# Designing a minibinder against a But2 domain

An exposed protein surface poses a chemical trade-off. A binder gains by covering its nonpolar side chains, but every polar group covered along the way loses water and may need a new partner. The site considered here mixes both kinds of group, in a largely nonpolar loop and in neighbouring strands that carry polar and charged residues. It belongs to a ubiquitin 3 binding protein But2 C-terminal domain-containing protein from Sordariomycetidae.

Target sequence: MQFTTIVLSVLSAAAAVSAAPAQQQKRACEVKYPNALGFPINFHISKDATSNVPNDISFTIPANARGPCSLVYQFPVGTPITTTGNPALNIKALDGPATGSIVGTATFVADGQLHTINSFACRTTMGFELSIAGEAGSVNFSEVQGTGLWMTYNC

Starting design, a helical minibinder of 73 residues: MTAKEFIKKVMDEKYGEYLTPEQEEIYVEFFYQQYKEGKITLEEFENFVAADELPDELELEYQKFQREYLKRR

In silico complex, binder last:
Amino acid sequence: MQFTTIVLSVLSAAAAVSAAPAQQQKRACEVKYPNALGFPINFHISKDATSNVPNDISFTIPANARGPCSLVYQFPVGTPITTTGNPALNIKALDGPATGSIVGTATFVADGQLHTINSFACRTTMGFELSIAGEAGSVNFSEVQGTGLWMTYNC
Amino acid sequence: MTAKEFIKKVMDEKYGEYLTPEQEEIYVEFFYQQYKEGKITLEEFENFVAADELPDELELEYQKFQREYLKRR
């Protein structure tokens, strides 16, 4: 009965696979979903010989947020992402000290993994432009809570 | 009903489950401005909503409008 001190096996699990408390919501980064999207919730990013159609995404971050503010994406397995040509994207900052610069790249894939594009000092408005990086291509997807892009802070 | 109220009603009915009030307001203000300037009709607006897509030129104008709208917050 005293060897039901499986409390100690928690210590053993902590050495190998200590999982639960370290990933609780209170310790998880806070998340901010975008307040600016492509029409209506869809991104239609394209480029060809005669046109270049970027799409914007923007976030309102709480004034008391602690950095870093990280731009991330995640597309669950099976999420529709329609592409043509070269779908690699440039991400350009629309505000802050890096305004006008490419601050990251991404190729969206429905692999269910969280991907970090870049991290920044937090600002109340954090806007980005997504555009086709190569000569021609297109990317279409829907942005909803938990699928697509969001920002993390207070990590 | 006014044209702005009609635009809001159409946006709310189709996208209200997916958009926050702030996101919806940006679209409503954009389409109303396009309508007031004579650049689109309400029928054209309804067609864009039905297609879930804007022509490229209008998409670019929307992106510009959205950027300006968010700067004033």
């Amino acid at each position: 009965m005293q060897f039901t001190t499986i409390v100690l096996s928690v210590l053993s699990a902590a050495a190998a696979v200590s999982a639960a408390p370290a990933q609780q919501q209170k310790r998880a980064c806070e998340v901010k979903y975008p307040n600016a999207l492509g029409f209506p919730i869809n991104f239609h990013i394209s480029k060809d010989a005669t046109s270049n159609v970027p799409n914007d995404i923007s976030f309102t971050i709480p004034a008391n947020a602690r950095g870093p503010c990280s731009l991330v994406y995640q597309f669950p397995v099976g999420t529709p992402i329609t592409t043509t040509g070269n779908p690699a994207l440039n991400i350009k900052a629309l505000d802050g000290p890096a305004t006008g610069s490419i601050v990251g790249t991404a190729t969206f894939v429905a692999d269910g993994q969280l991907h970090t594009i870049n991290s920044f000092a937090c600002r109340t408005t954090m806007g980005f432009e997504l555009s086709i990086a190569g000569e021609a291509g297109s990317v279409n997807f829907s942005e909803v809570q938990g699928t697509g892009l969001w920002m993390t802070y207070n990590c | 009903m006014t044209a702005k109220e009609f635009i809001k009603k159409v946006m709310d009915e189709k996208y209200g489950e997916y958009l926050t009030p702030e996101q919806e307001e940006i679209y409503v203000e954009f389409f109303y401005q396009q309508y007031k300037e004579g650049k689109i009709t309400l029928e054209e607006f309804e067609n864009f909503v039905a297609a879930d897509e804007l022509p490229d030129e209008l998409e670019l104008e929307y992106q510009k409008f959205q950027r300006e709208y968010l700067k004033r917050r």

Nothing here has been tested at the bench; all structures and effects on binding are computed. Each variant makes one substitution in the binder and is compared with the baseline, the best design up to that point.

## Helix 4 and the loop before it

The binder carrying glutamate 59 to glutamine is predicted to outperform the starting design, and it becomes the baseline. Both side chains lie against the target's Val53 from helix 4, so a plausible explanation is that a neutral amide is cheaper to shield from water than a carboxylate. Nearby, the binder's Gln63 moves its hydrogen bond from the backbone of target Asp56 to that of Pro54.

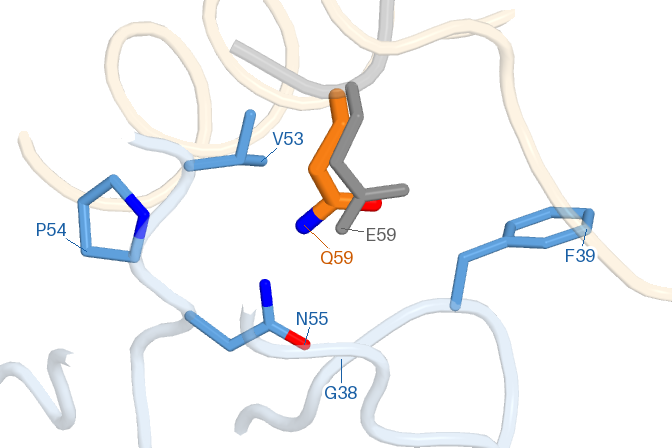
Glutamate 59 to glutamine near target Val53, Pro54 and Asn55, with the old side chain gray, the new one orange and target residues blue. These views use one predicted model apiece and draw its polar contacts as dashes; the description keeps to bonds found in a majority of the models.

Under glutamate 53 to lysine, predicted affinity goes up, and the lysine is kept. In this binder loop, glutamate hydrogen-bonds to the target's His44, whereas lysine only rests against it. Losing a hydrogen bond does not explain a gain, but the charge reversal may help an acidic binder approach a site with acidic residues of its own.

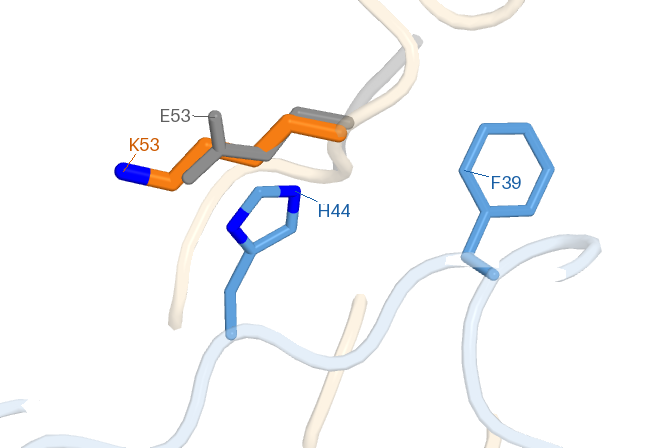
Glutamate 53 to lysine, with target Phe39 and His44.

Against the target, aspartate 56 to phenylalanine makes for a far worse binder in the prediction, so the baseline stands. The binder's aspartate, on helix 4, touches target Val53. With phenylalanine there is no reliable placement of the binder from which to read contacts, though the ring may simply be too bulky.

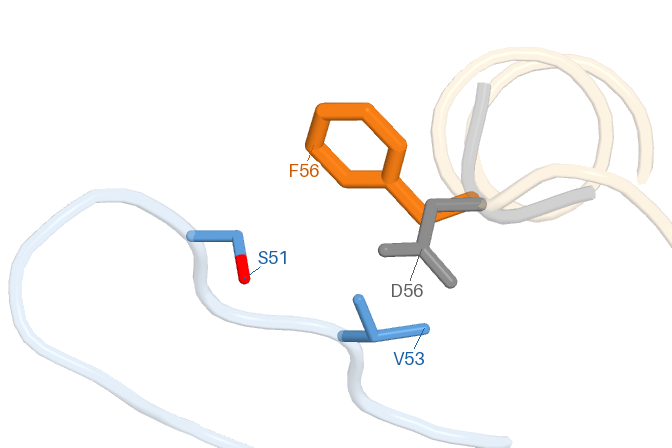
Aspartate 56 to phenylalanine, with target Ser51 and Val53.

## The edges of the site

One would expect the glutamine 23 to leucine variant to bind about as tightly as the baseline, and it is not adopted. On helix 2, glutamine hydrogen-bonds to the backbone of target Pro34 and touches Asn35. Leucine gives up that bond but lies along Asn35, Ala36 and Leu37, while the binder's Glu22 gains a hydrogen bond to Asn35. The losses and gains appear to cancel.

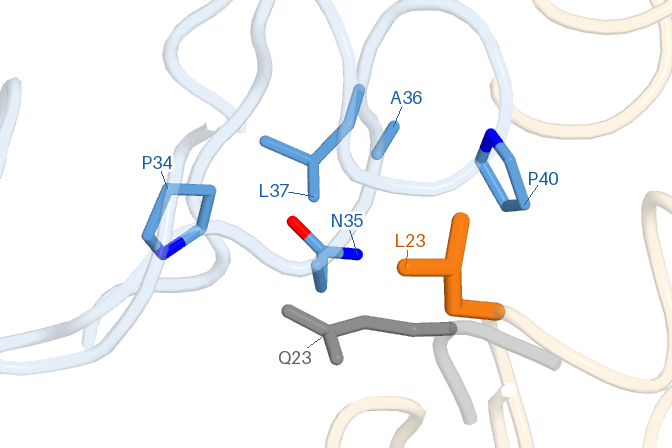
Glutamine 23 to leucine, with target Pro34, Asn35, Ala36 and Leu37.

Consider arginine 67 to histidine. Predicted affinity is lowered, and the arginine stays. From helix 4 it forms salt bridges with the target's Asp56 and Glu129 and leans on Leu94. Histidine, shorter and mostly neutral, only grazes Leu94, and the binder's Gln59 also loses contact with Val53. This acidic patch seems to call for both reach and positive charge.

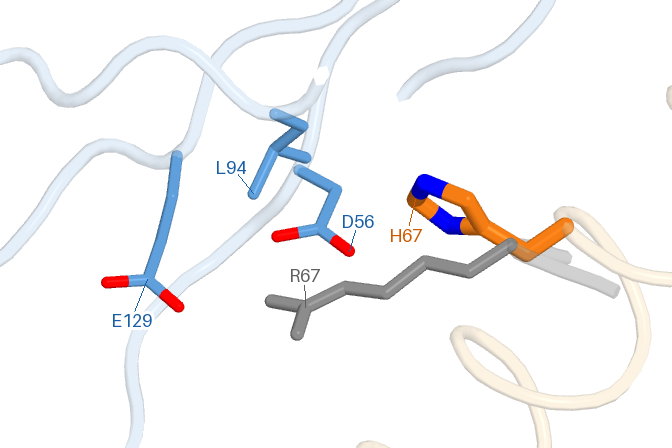
Arginine 67 to histidine, with target Asp56, Leu94 and Glu129.

With aspartate 52 to glycine, the binder is predicted to outperform the baseline, which it replaces. This loop residue already hydrogen-bonds through its backbone to target His44, and as glycine it reaches Asn42 as well. Glycine allows backbone angles that other residues resist, which may let the loop settle closer, and another negative charge is gone. The binder's Tyr15 also gains contact with target Ile41, and its Glu22 a hydrogen bond to Asn35.

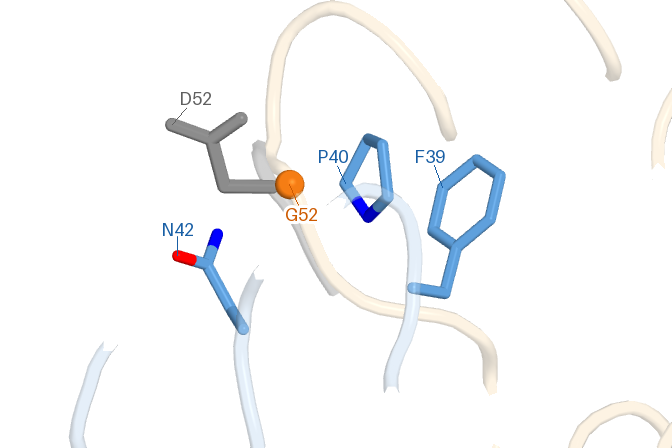
Aspartate 52 to glycine, with target Phe39, Pro40 and Asn42.

Under leucine 70 to threonine, computed affinity goes down, so leucine remains. Near the end of helix 4, either residue only brushes the target's Asn35, Ala36 and Ser58, with threonine also skimming Thr125. These faint contacts explain little. The binder's Glu22 loses its hydrogen bond to Asn35, and threonine's lower preference for helices may also matter.

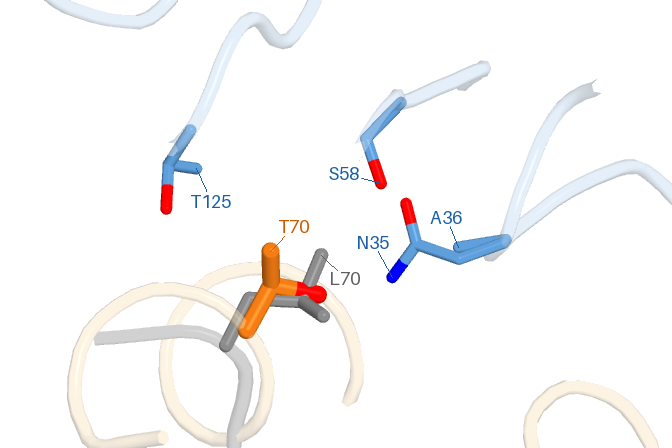
Leucine 70 to threonine, with target Asn35, Ala36, Ser58 and Thr125.

## Helix 4 along the target's Val53 to Asp56

Leucine 60 to arginine makes for a worse binder in the model and is set aside. Leucine sits against the target's Val53; arginine leaves it and hydrogen-bonds to the backbone of Asn52. An exposed hydrogen bond competes with water and probably cannot repay the lost nonpolar contact.

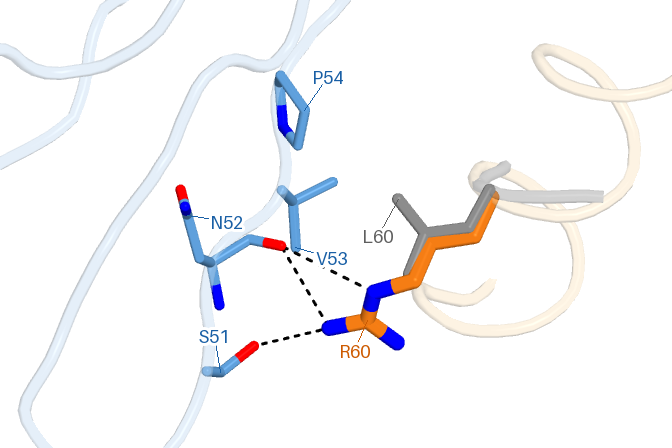
Leucine 60 to arginine, with target Asn52, Val53 and Pro54.

One would expect glutamine 59 to glutamate, which restores the starting residue, to weaken binding greatly, and the baseline keeps glutamine. The glutamate still touches target Val53 and even adds a hydrogen bond to Asn55, but the binder's Gln63 loses its bond to the Pro54 backbone. The result supports the idea that a negative charge is costly here, even with a partner.

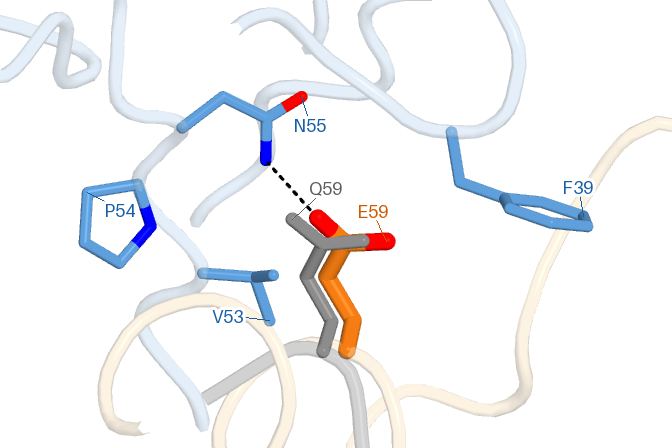
Glutamine 59 to glutamate, with target Val53, Pro54 and Asn55.

Consider glutamine 63 to aspartate. Predicted affinity is sharply lowered, and the variant is dropped. Glutamine hydrogen-bonds to the backbone of target Pro54 and lies across Asn55 and Asp56. Aspartate loses the bond and the Asn55 contact, and it places its charge beside the target's Asp56. Repulsion between the carboxylates is the likely main cause.

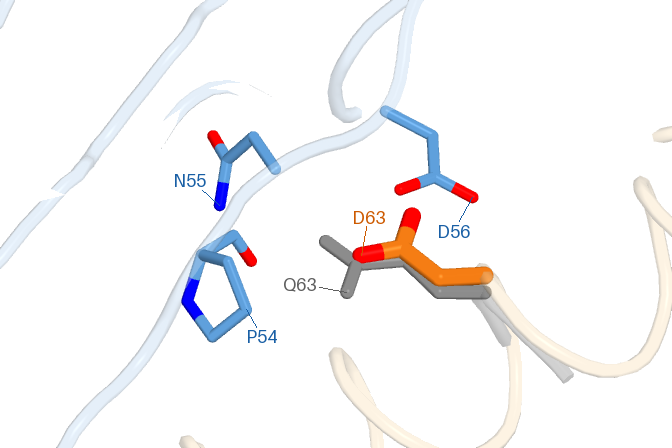
Glutamine 63 to aspartate, with target Pro54, Asn55 and Asp56.

The binder carrying aspartate 56 to asparagine is predicted to roughly match the baseline, which is left as it is. Asparagine is almost the same size and keeps the contact with target Val53, while the binder's Tyr18 picks up contact with Val144. Charge seems to matter little here, so removing an acid does not always pay.

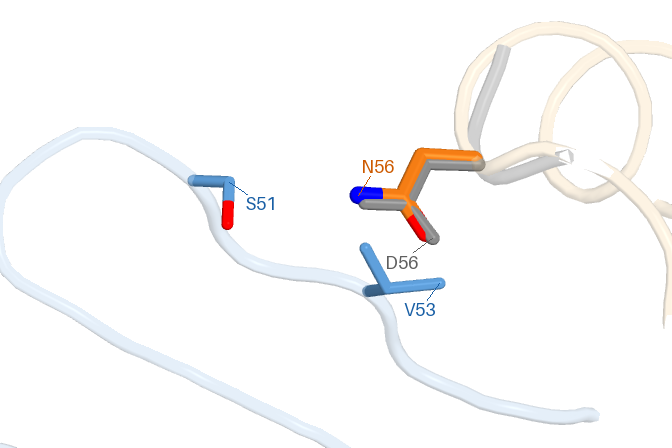
Aspartate 56 to asparagine, with target Ser51 and Val53.

## The target's Phe39 loop and the neighbouring strand

Under tyrosine 15 to serine, predicted affinity holds about steady, and tyrosine is retained. From helix 1 the ring covers the target's Pro40 and Ile41, while serine reaches only Pro40. New contacts elsewhere may compensate: the binder's Tyr18, Val49 and Arg73 meet the target's Val144, Phe39 and Thr60, respectively.

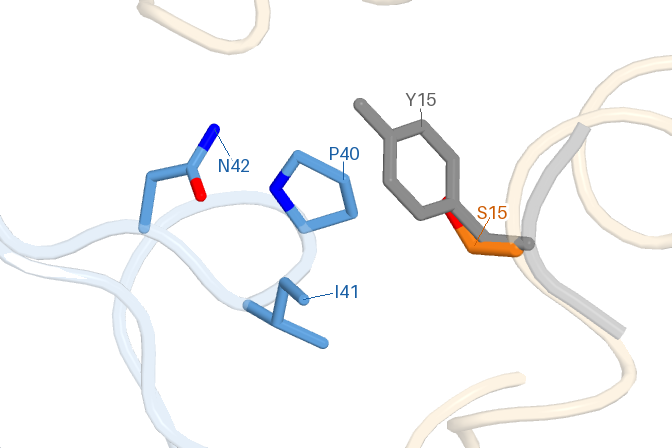
Tyrosine 15 to serine, with target Pro40, Ile41 and Asn42.

Against the target, glutamine 63 to leucine makes for a better predicted binder, and it joins the baseline. Leucine cannot hydrogen-bond to the backbone of target Pro54, but it fits against that residue as well as Asn55 and Asp56. Together with the aspartate variant, this suggests that uncharged, nonpolar cover is worth more here than the hydrogen bond. Leucine also suits a helix well.

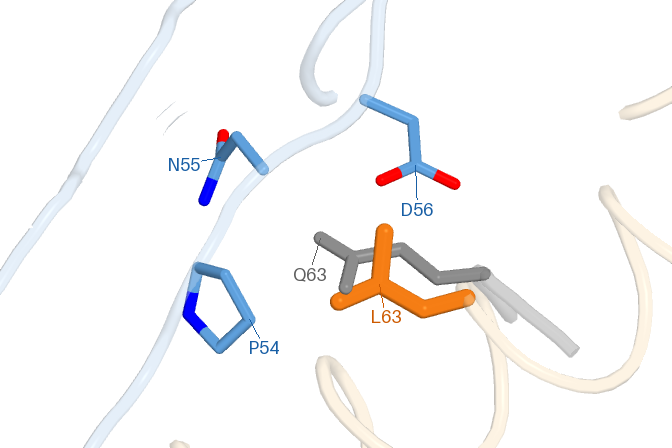
Glutamine 63 to leucine, with target Pro54, Asn55 and Asp56.

One would expect the aspartate 56 to tyrosine variant to bind far more weakly than the baseline, and it goes no further. The ring keeps contact with target Val53 and adds Ser51, but across the interface the binder's Tyr27 loses its hydrogen bond to the Leu37 backbone. With both aromatic residues faring badly and asparagine tolerated, bulk at this position probably disturbs how the binder sits.

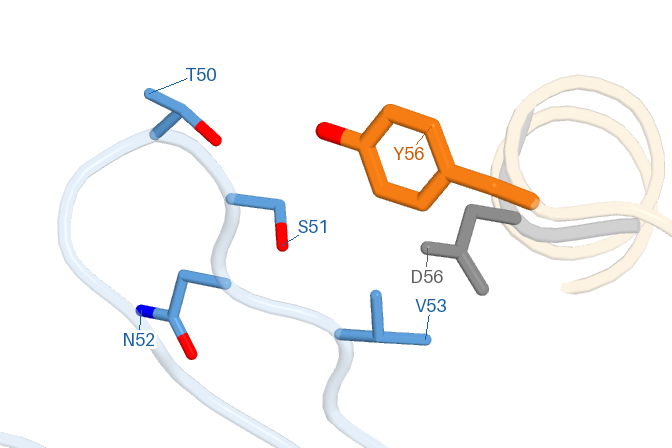
Aspartate 56 to tyrosine, with target Ser51, Asn52 and Val53.

Consider glutamine 59 to leucine. Modelled affinity is lowered, so glutamine stays. Both residues touch the target's Val53, and the contacts do not account for the difference. With target Asn55 close by, the position may prefer a side chain that is polar as well as neutral.

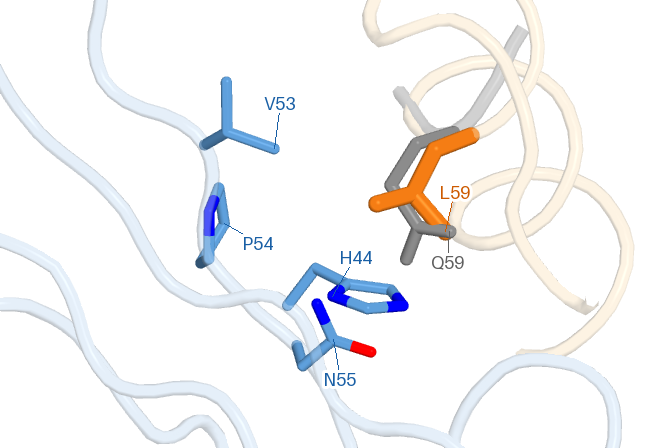
Glutamine 59 to leucine, with target Val53, Pro54 and Asn55.

With leucine 54 to valine, the binder is predicted to underperform the baseline, which keeps its leucine. Either loop residue touches the target's Phe39, but with valine the binder's Phe48 loses contact with that ring. The shorter side chain probably loosens the nonpolar pocket around Phe39, and a new contact between the binder's Tyr27 and target Gly38 does not make up for it.

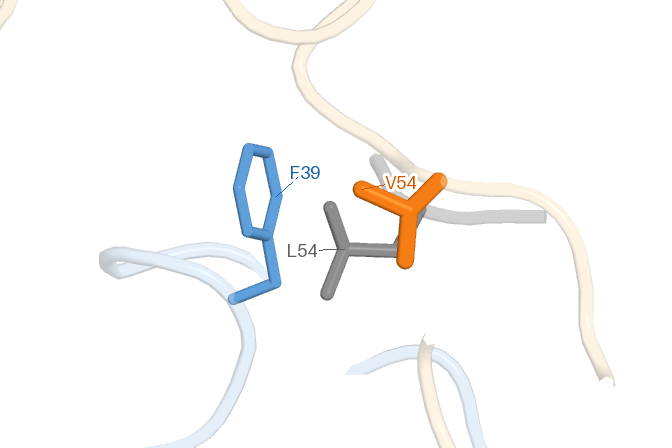
Leucine 54 to valine, with target Phe39.

Under tyrosine 27 to glutamine, predicted affinity goes up, and the substitution is carried forward. From helix 2, tyrosine hydrogen-bonds to the backbone of target Leu37, Gly38 and Pro40 and lies against Phe39 and Pro40. Glutamine keeps the bonds to Gly38 and Pro40 and the packing on Pro40, while the binder's Tyr62 takes over the bond to Leu37. The slimmer side chain may let the binder satisfy this backbone with less crowding, outweighing the lost Phe39 contact and the loss of its Glu22 bond to Asn35.

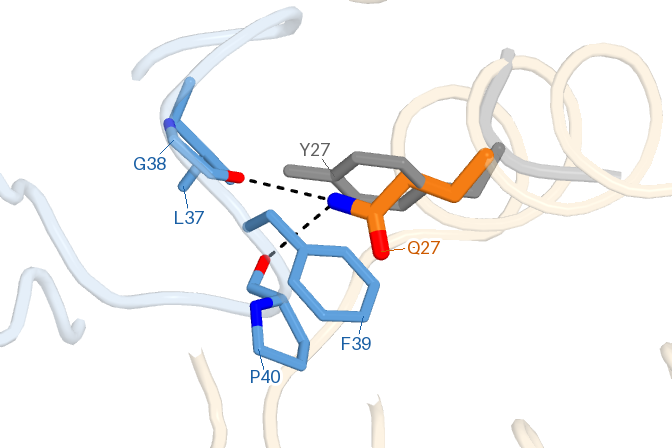
Tyrosine 27 to glutamine, with target Leu37, Gly38, Phe39 and Pro40.

Glutamine 59 to threonine makes for an essentially unchanged binder in the prediction, and it is not taken up. Threonine preserves the contact with target Val53, and the binder's Met11 gains one with Phe39. Set beside glutamate and leucine, this fits a preference for a neutral polar residue, with some freedom in its length.

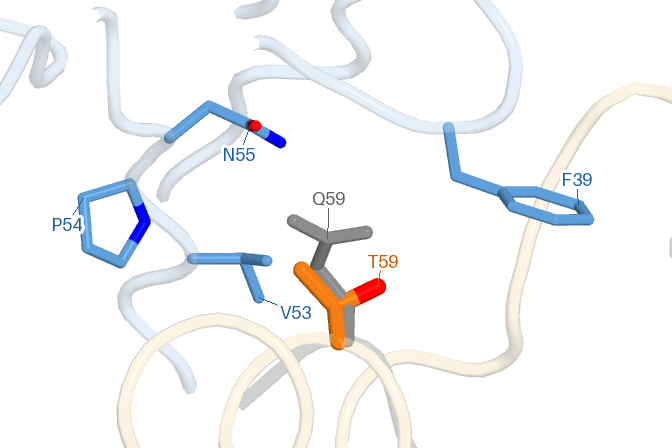
Glutamine 59 to threonine, with target Val53, Pro54 and Asn55.

## The interface as a whole

The best design combines glutamate 59 to glutamine, glutamate 53 to lysine, aspartate 52 to glycine, glutamine 63 to leucine and tyrosine 27 to glutamine. It is predicted to bind far better than the starting design, and its interface is modelled with confidence.

Final design: MTAKEFIKKVMDEKYGEYLTPEQEEIQVEFFYQQYKEGKITLEEFENFVAAGKLPDELQLEYLKFQREYLKRR

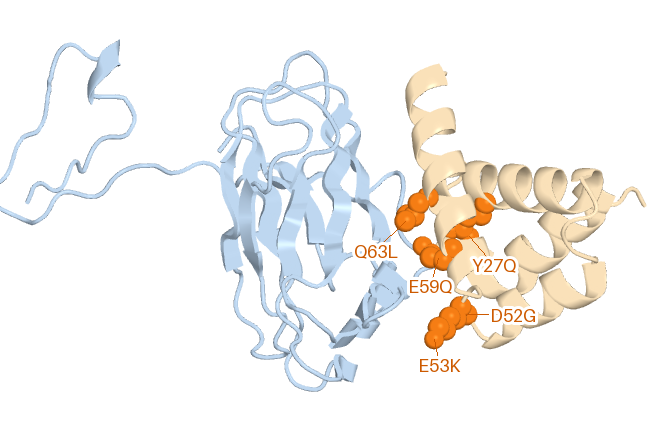
The final complex, with the target pale blue, the binder pale orange and the side chains that differ from the start as orange spheres.

At the target's loop, the predictions favor hydrogen bonds to the backbone and nonpolar cover for Phe39. The binder's Gln27, Tyr62 and Gln66 supply the bonds, and its Phe31, Phe48 and Leu54 supply the cover, with leucine preferred to valine at 54. Positions 15 and 23 accept the alternatives tried. Beside the target's Asn42 and His44, glycine at binder position 52 and lysine at 53 are favored over the original acids.

Along helix 4, the predictions favor a small polar residue at 56, a neutral polar one at 59, leucine at 60, 63 and 70, and arginine at 67 to meet the target's Asp56 and Glu129. They argue most strongly against aromatic rings at binder position 56 and negative charge at 59 or 63, and also against trading the leucine on target Val53 for an arginine that bonds elsewhere.